Researcher: The target is a PilZ domain protein from Paenibacillus, with this sequence: MNIGEGDDADFAYLRHLQTEREKNQHRHFFRVALEIELKLQPKPADRAAGKDEPLVLTTLDISGGGLSFLCPDPLEPSKEVQGSVYLRTNIHQKHIPFTGKIISCTRHTDQKYRIALKFVEIKDTFRSDIIRFCLYKQTEMRNKFKNYPI

The starting minibinder is: GDEELDEFIEFAYNYAEAELSEPVAEAVRERLREKRGKLREEDIRAFVTRALQPQTEEEALRNLASLLRAVDQ

The predicted pose of the binder on its target:
Amino acid sequence: MNIGEGDDADFAYLRHLQTEREKNQHRHFFRVALEIELKLQPKPADRAAGKDEPLVLTTLDISGGGLSFLCPDPLEPSKEVQGSVYLRTNIHQKHIPFTGKIISCTRHTDQKYRIALKFVEIKDTFRSDIIRFCLYKQTEMRNKFKNYPI
Amino acid sequence: GDEELDEFIEFAYNYAEAELSEPVAEAVRERLREKRGKLREEDIRAFVTRALQPQTEEEALRNLASLLRAVDQ
């Protein structure tokens, strides 16, 4: 089989498997337990009442597909929210805007709810930024590749 | 040690799953587990360094293929 420059059986095989994924549409994203700054836009009713400030929260975990967090107010499953996460590394910082859909909301304590959302609108490049951030944090937290600064 | 290699294999799986797809990630993990005695620090370092750079889907495929080539002689 001619596969062009780099005549590589492994590359051709992996590309073939990747082409099969495009037909399947199922995609998984690993989650990392990370505390990241999260901002959620206020509900329309709160905005109408003059409460324009975003809710400033902290994630419990994040992936390329969504995140979870603790919130003092419940959010209804299936409702959509607009928000952003603030990715921070040694050398650059980036706000990632998204539209998310609430997938669960459970009471965590008397005063807080554990909420999970999935991203339903996020630019592909921003999703990739989250994925690379998660990969970076896994290596940073583990620091188990001895003498491999990242 | 062996724990570090298992964690690297998990890293490679997570990278392939997130940047590409589960079938690719499964294929990579299977090969790396089979050939774990062939993993060298320089190949691991090169792979991780590339994996943390901004890259296209094709570049991710090439990064994974290079890793597999290094362990599958």

All structures and binding effects here are computed predictions, not measurements.

In the first variant, F11H replaces a helix 1 phenylalanine that rests against target L135, T139 and F145. Does it damage binding?

Modeller: It does; predicted binding suffers badly. The pose shifts, and the histidine meets target F30, C134, L135 and Q138. A smaller, polar ring probably suits the original, largely hydrophobic patch poorly.

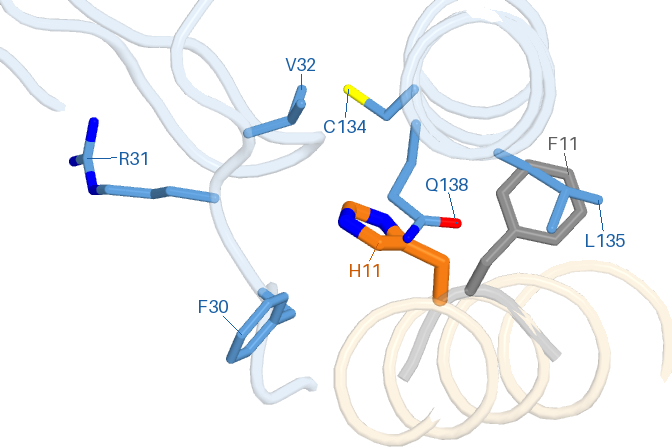
F11H near target F30, L135 and Q138, with the old binder laid onto the new pose (old side chain gray, new orange, target blue). The close-ups each come from a single predicted structure, whose polar contacts are dashed; the description keeps to bonds found in a majority of the models.

Researcher: Binder L20, ending helix 1, touches target Q18 and hydrogen-bonds to it through the backbone. If L20D were the only difference, would binding remain the same?

Modeller: No, it is predicted to decrease sharply. Aspartate still hydrogen-bonds to Q18, but the backbone bond goes, as does binder N14's bond to target Q138. A charge may be costly here.

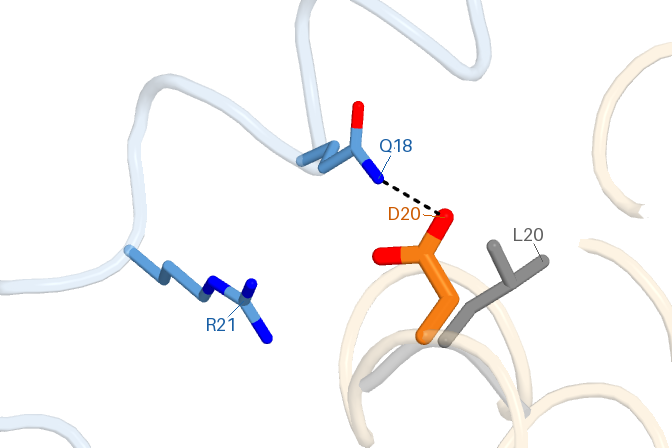
L20D beside target Q18 and R21.

Researcher: Binder E4, early in helix 1, only grazes target K144. How does predicted affinity change with E4D?

Modeller: It holds steady. The shorter acid also just brushes K144, so little changes. The starting design remains the running best.

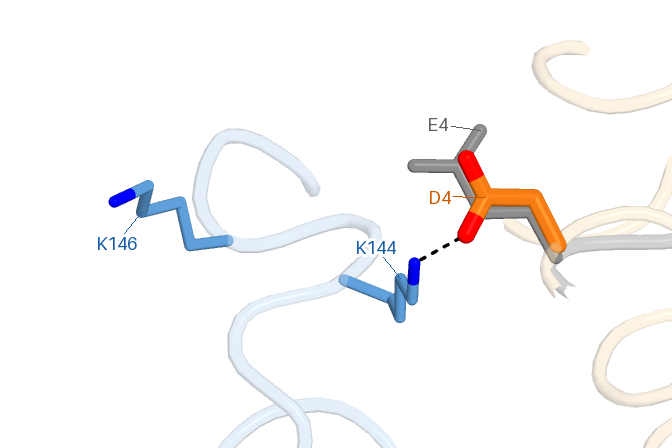
E4D near target K144 and K146.

Researcher: Binder E7 salt-bridges target K144. In helix 3, R45 touches target Y148 and bonds to N147's backbone; in helix 4, R62 touches target F11. Predict the consequence of E7W, R45I and R62F together.

Modeller: Probably stronger engagement, and this becomes the running best. W7 lies against target T139, R142 and F145, I45 against target F145 and Y148, and F62 against target F11. Nonpolar side chains plausibly suit these aromatic surfaces, though this variant alone cannot apportion the credit.

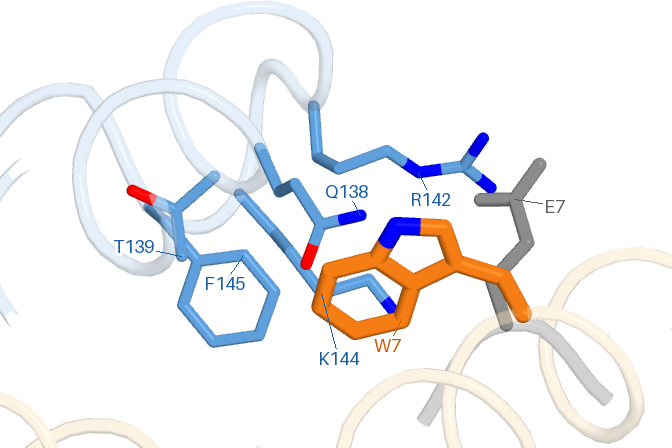
E7W among target T139, R142, K144 and F145.

Researcher: Assess whether W7D, removing that ring from target T139, R142 and F145, damages binding.

Modeller: It does; modelled binding suffers. Aspartate forms a salt bridge with R142 but leaves T139 and F145, and binder I45 also loses F145. The charge pair apparently cannot replace the ring's coverage.

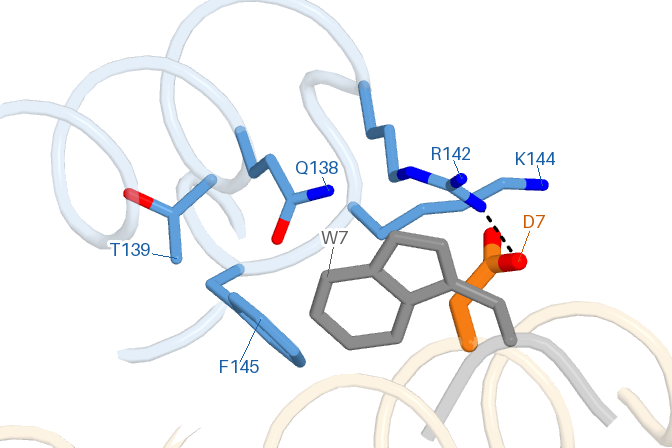
W7D near target T139, R142 and F145.

Researcher: In helix 1, E4 pairs with target R142 and K144, W7 covers the target's F145 patch, and N14 touches target F30. With E4D, W7E and N14L, would binding remain the same?

Modeller: No, it is expected to decrease greatly. Both new acids pair with target K144, and the leucine keeps F30, but binder E7 sits near the like-charged target E140. Repulsion and the missing ring may both contribute.

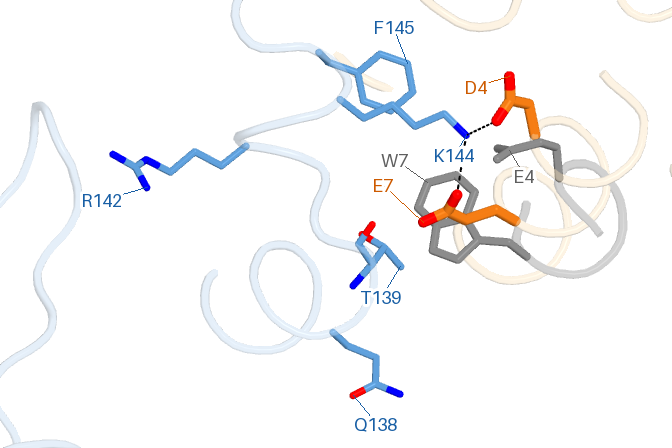
W7E and E4D near target R142, K144 and F145.

Researcher: W7L puts another hydrophobic residue where tryptophan meets target T139, R142 and F145. Describe the change in predicted affinity.

Modeller: It falls steeply. Leucine touches target R142 and K144, while binder I45 and V48 both lose target F145. Hydrophobicity alone seems insufficient; the broad, flat ring probably matters.

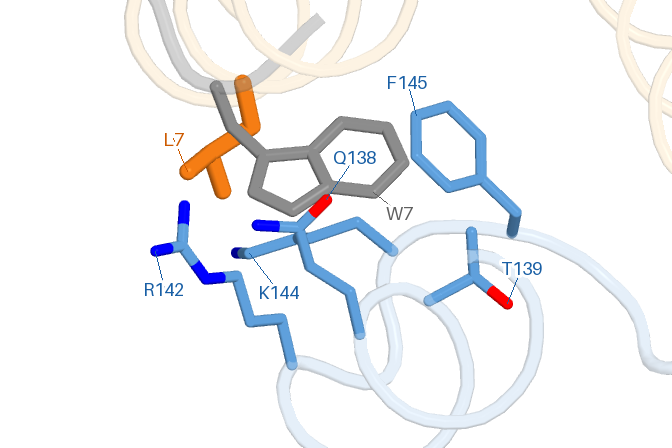
W7L beside target R142, K144 and F145.

Researcher: What does W7E alone, replacing the same ring on the target's F145 patch, mean for engagement?

Modeller: Probably weaker engagement. Glutamate salt-bridges target R142 but, like aspartate, misses T139 and F145, again suggesting that coverage counts for more than charge. W7 stays.

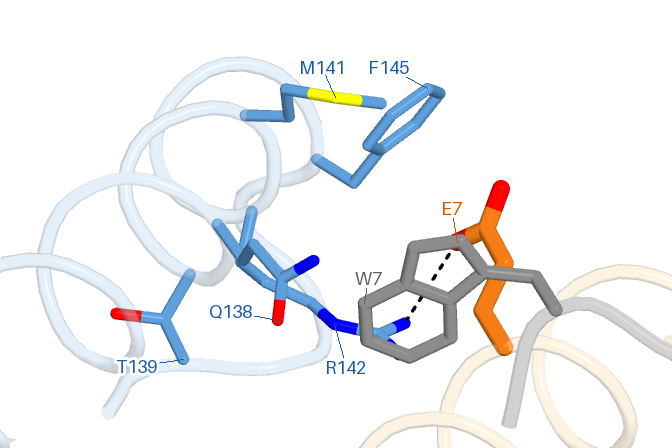
W7E near target T139, R142 and F145.

Researcher: Binder E19, late in helix 1, leans on target I131. Does E19N damage binding?

Modeller: It doesn't; predicted binding improves, and N19 joins the running best. Asparagine only skims target R27, I131 and L135, while binder E57 regains a hydrogen bond to target Q18. Removing a charge beside hydrophobic residues may help, but the contacts offer no clear explanation.

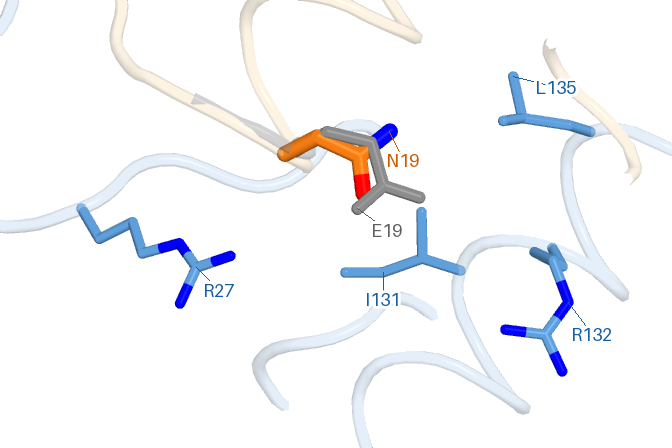
E19N near target R27, I131 and L135.

Researcher: Binder E17 touches target H28 and bonds to F30's backbone. In helix 4, S66 has no stable partner and R69 touches target D7. Would E17D, S66A and R69A leave binding the same?

Modeller: No, it is predicted to decrease. D17 keeps target H28 but loses the backbone bond, A66 grazes target I3 and D7, and A69 still meets target D7. The acid's shorter reach may be responsible, though it isn't tested alone.

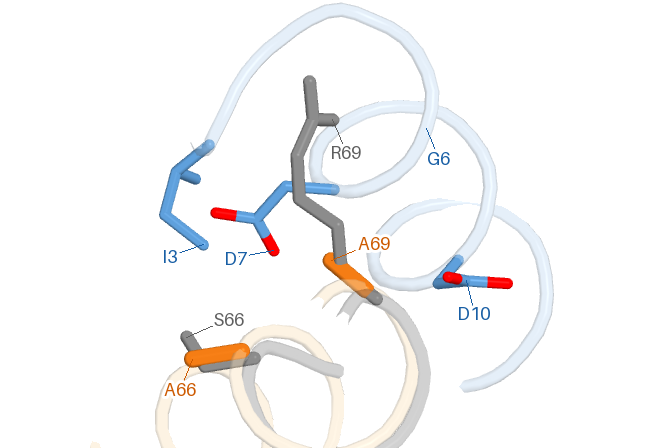
R69A and S66A near target I3, D7 and D10.

Researcher: In helix 1, A18 nestles against target F30 and I131, with a backbone bond to target R27. What happens to predicted affinity with A18W?

Modeller: It falls a long way. Tryptophan adds target F29, C134 and L135 to those contacts, but binder N14 loses F30. The bulk probably crowds a site that fits a methyl group.

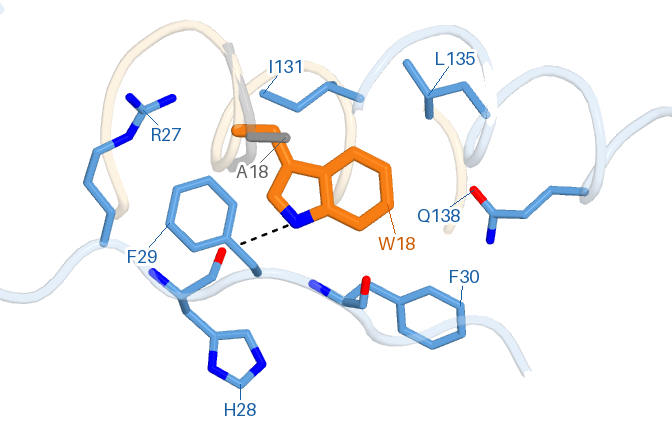
A18W among target F29, F30, I131 and L135.

Researcher: Binder F11 touches target L135 and T139, loop residue S21 hydrogen-bonds to target Q18, and helix 4's L61 contacts target F11, L14 and R15. Predict the consequence of F11L, S21L and L61D.

Modeller: Probably far weaker engagement. No reliable bound arrangement emerges, so new contacts cannot be assigned. Burying a charge at binder position 61 could be to blame, as could losing the ring or the serine hydroxyl.

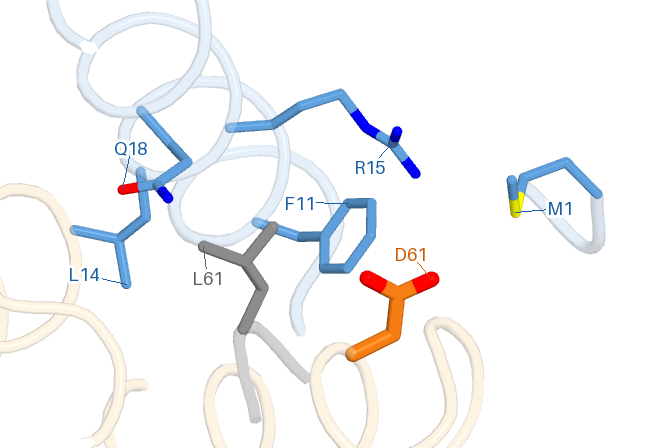
L61D near target F11, L14 and R15, with the variant laid onto the earlier design's pose.

Researcher: Binder E58, in helix 4, touches target F11 and salt-bridges R15. Assess whether E58G damages binding.

Modeller: It doesn't; predicted binding is stable. Glycine loses the bridge and hardly reaches target F11, so both interactions seem dispensable. The running best keeps E58.

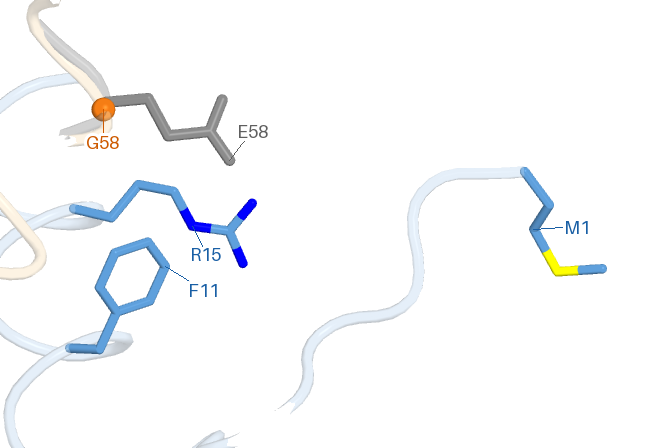
E58G near target M1, F11 and R15.

Researcher: If E58Y instead replaced that glutamate beside target F11 and R15, would binding remain the same?

Modeller: Yes, it is predicted to stay about the same. Tyrosine touches target F11 and trades the salt bridge for a hydrogen bond to target E5. The position looks tolerant, and the substitution isn't kept.

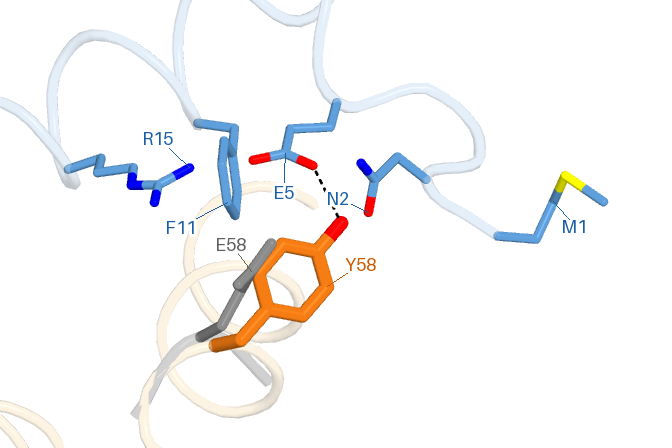
E58Y near target E5, F11 and R15.

Researcher: With N19 now in the binder, W7 still covers target T139, R142 and F145. Describe the effect of W7E on this background.

Modeller: Predicted affinity falls sharply. Glutamate again keeps only R142, and binder E17 loses its bond to target F30. The ring appears to remain important.

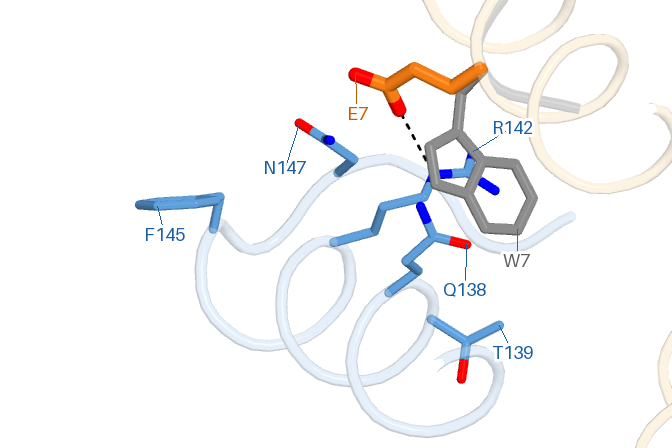
W7E beside target T139, R142 and F145.

Researcher: Binder I45 touches target F145 and Y148, loop residue P54 touches target R132, and E57 bonds to target Q18. What do you expect from I45E, P54Y and E57H?

Modeller: Probably weaker engagement. E45 has no lasting contact, Y54 only brushes target R132, and H57 grazes target K23. Every substituted site loosens, so none can be singled out.

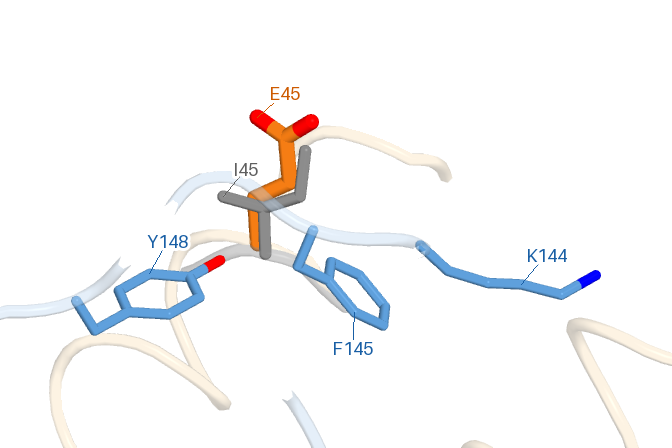
I45E near target K144, F145 and Y148.

Researcher: Does E58D, shortening the acid that meets target F11 and R15, damage binding?

Modeller: It doesn't; computed binding is stable. Aspartate keeps the salt bridge and gives up target F11, consistent with a permissive position. The running best is unchanged.

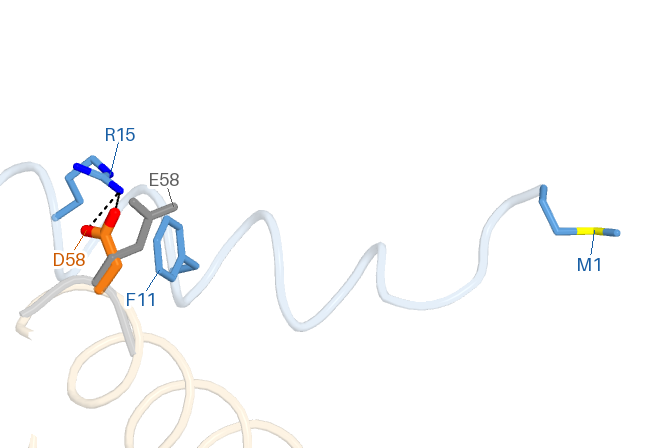
E58D near target M1, F11 and R15.

Researcher: Binder Y15, in helix 1, rests on target L135. If Y15I were the only difference, would binding remain the same?

Modeller: No, it is predicted to decrease greatly. Isoleucine still touches L135, although binder E17 loses its bond to target F30. A β-branched residue may disturb the helix, but the contacts don't explain so large a drop.

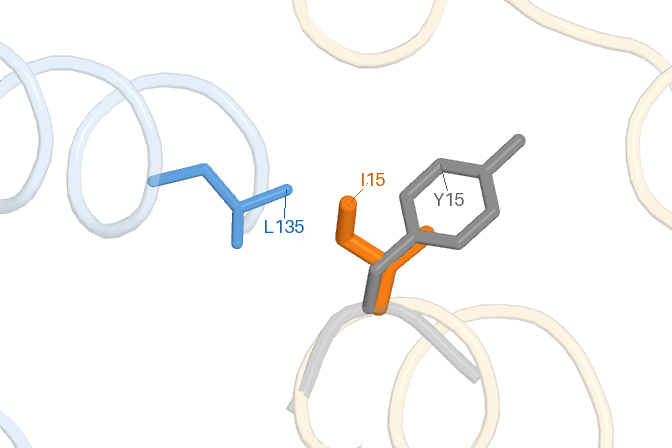
Y15I beside target L135.

Researcher: Binder V48, in helix 3, touches target F145; in helix 4, F62 touches target F11 and L64 grazes target L14. How does predicted affinity respond to V48K, F62R and L64S?

Modeller: It falls. K48 finds no stable partner, and binder W7 and F11 lose target T139, while R62 and S64 keep their positions' contacts. Lost hydrophobic packing, at the interface or within the binder, is a plausible cause.

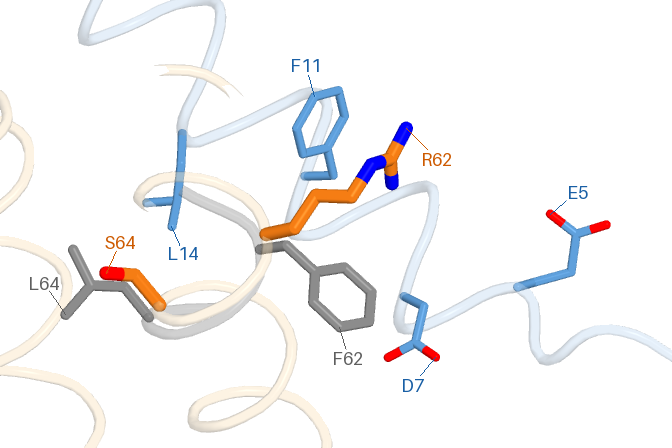
F62R and L64S near target F11 and L14.

Researcher: Which design is best overall?

Modeller: The one carrying E7W, E19N, R45I and R62F, predicted to bind far better than the start, with a confidently modelled interface: GDEELDWFIEFAYNYAEANLSEPVAEAVRERLREKRGKLREEDIIAFVTRALQPQTEEEALFNLASLLRAVDQ

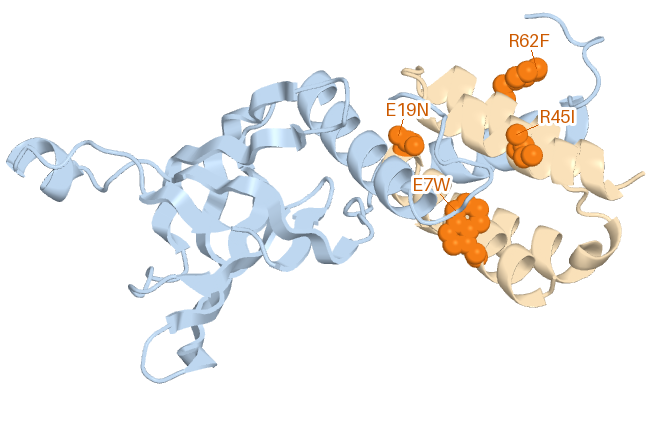
The final complex, with the target pale blue, the binder pale orange and the substituted side chains as orange spheres.

Researcher: What does this target want from a binder?

Modeller: The predictions favor an aromatic face on binder helix 1: W7 against target T139, R142 and F145, F11 against target L135 and T139, and Y15 against target L135. Further along the binder, they prefer a small alanine at 18, neutral asparagine at 19 and leucine at 20.

Combined substitutions suggest, less firmly, hydrophobic I45 and V48 against target F145, L61 against target F11 and L14, and E17 reaching the backbone of target F30. Binder position 58 accepts very different side chains, and position 4 takes either acid.

The predictions argue against acids or leucine at binder position 7, histidine at 11, isoleucine at 15, a bulky ring at 18 and aspartate at 20. A new salt bridge or extra contacts need not improve predicted binding when they displace a side chain that already fits.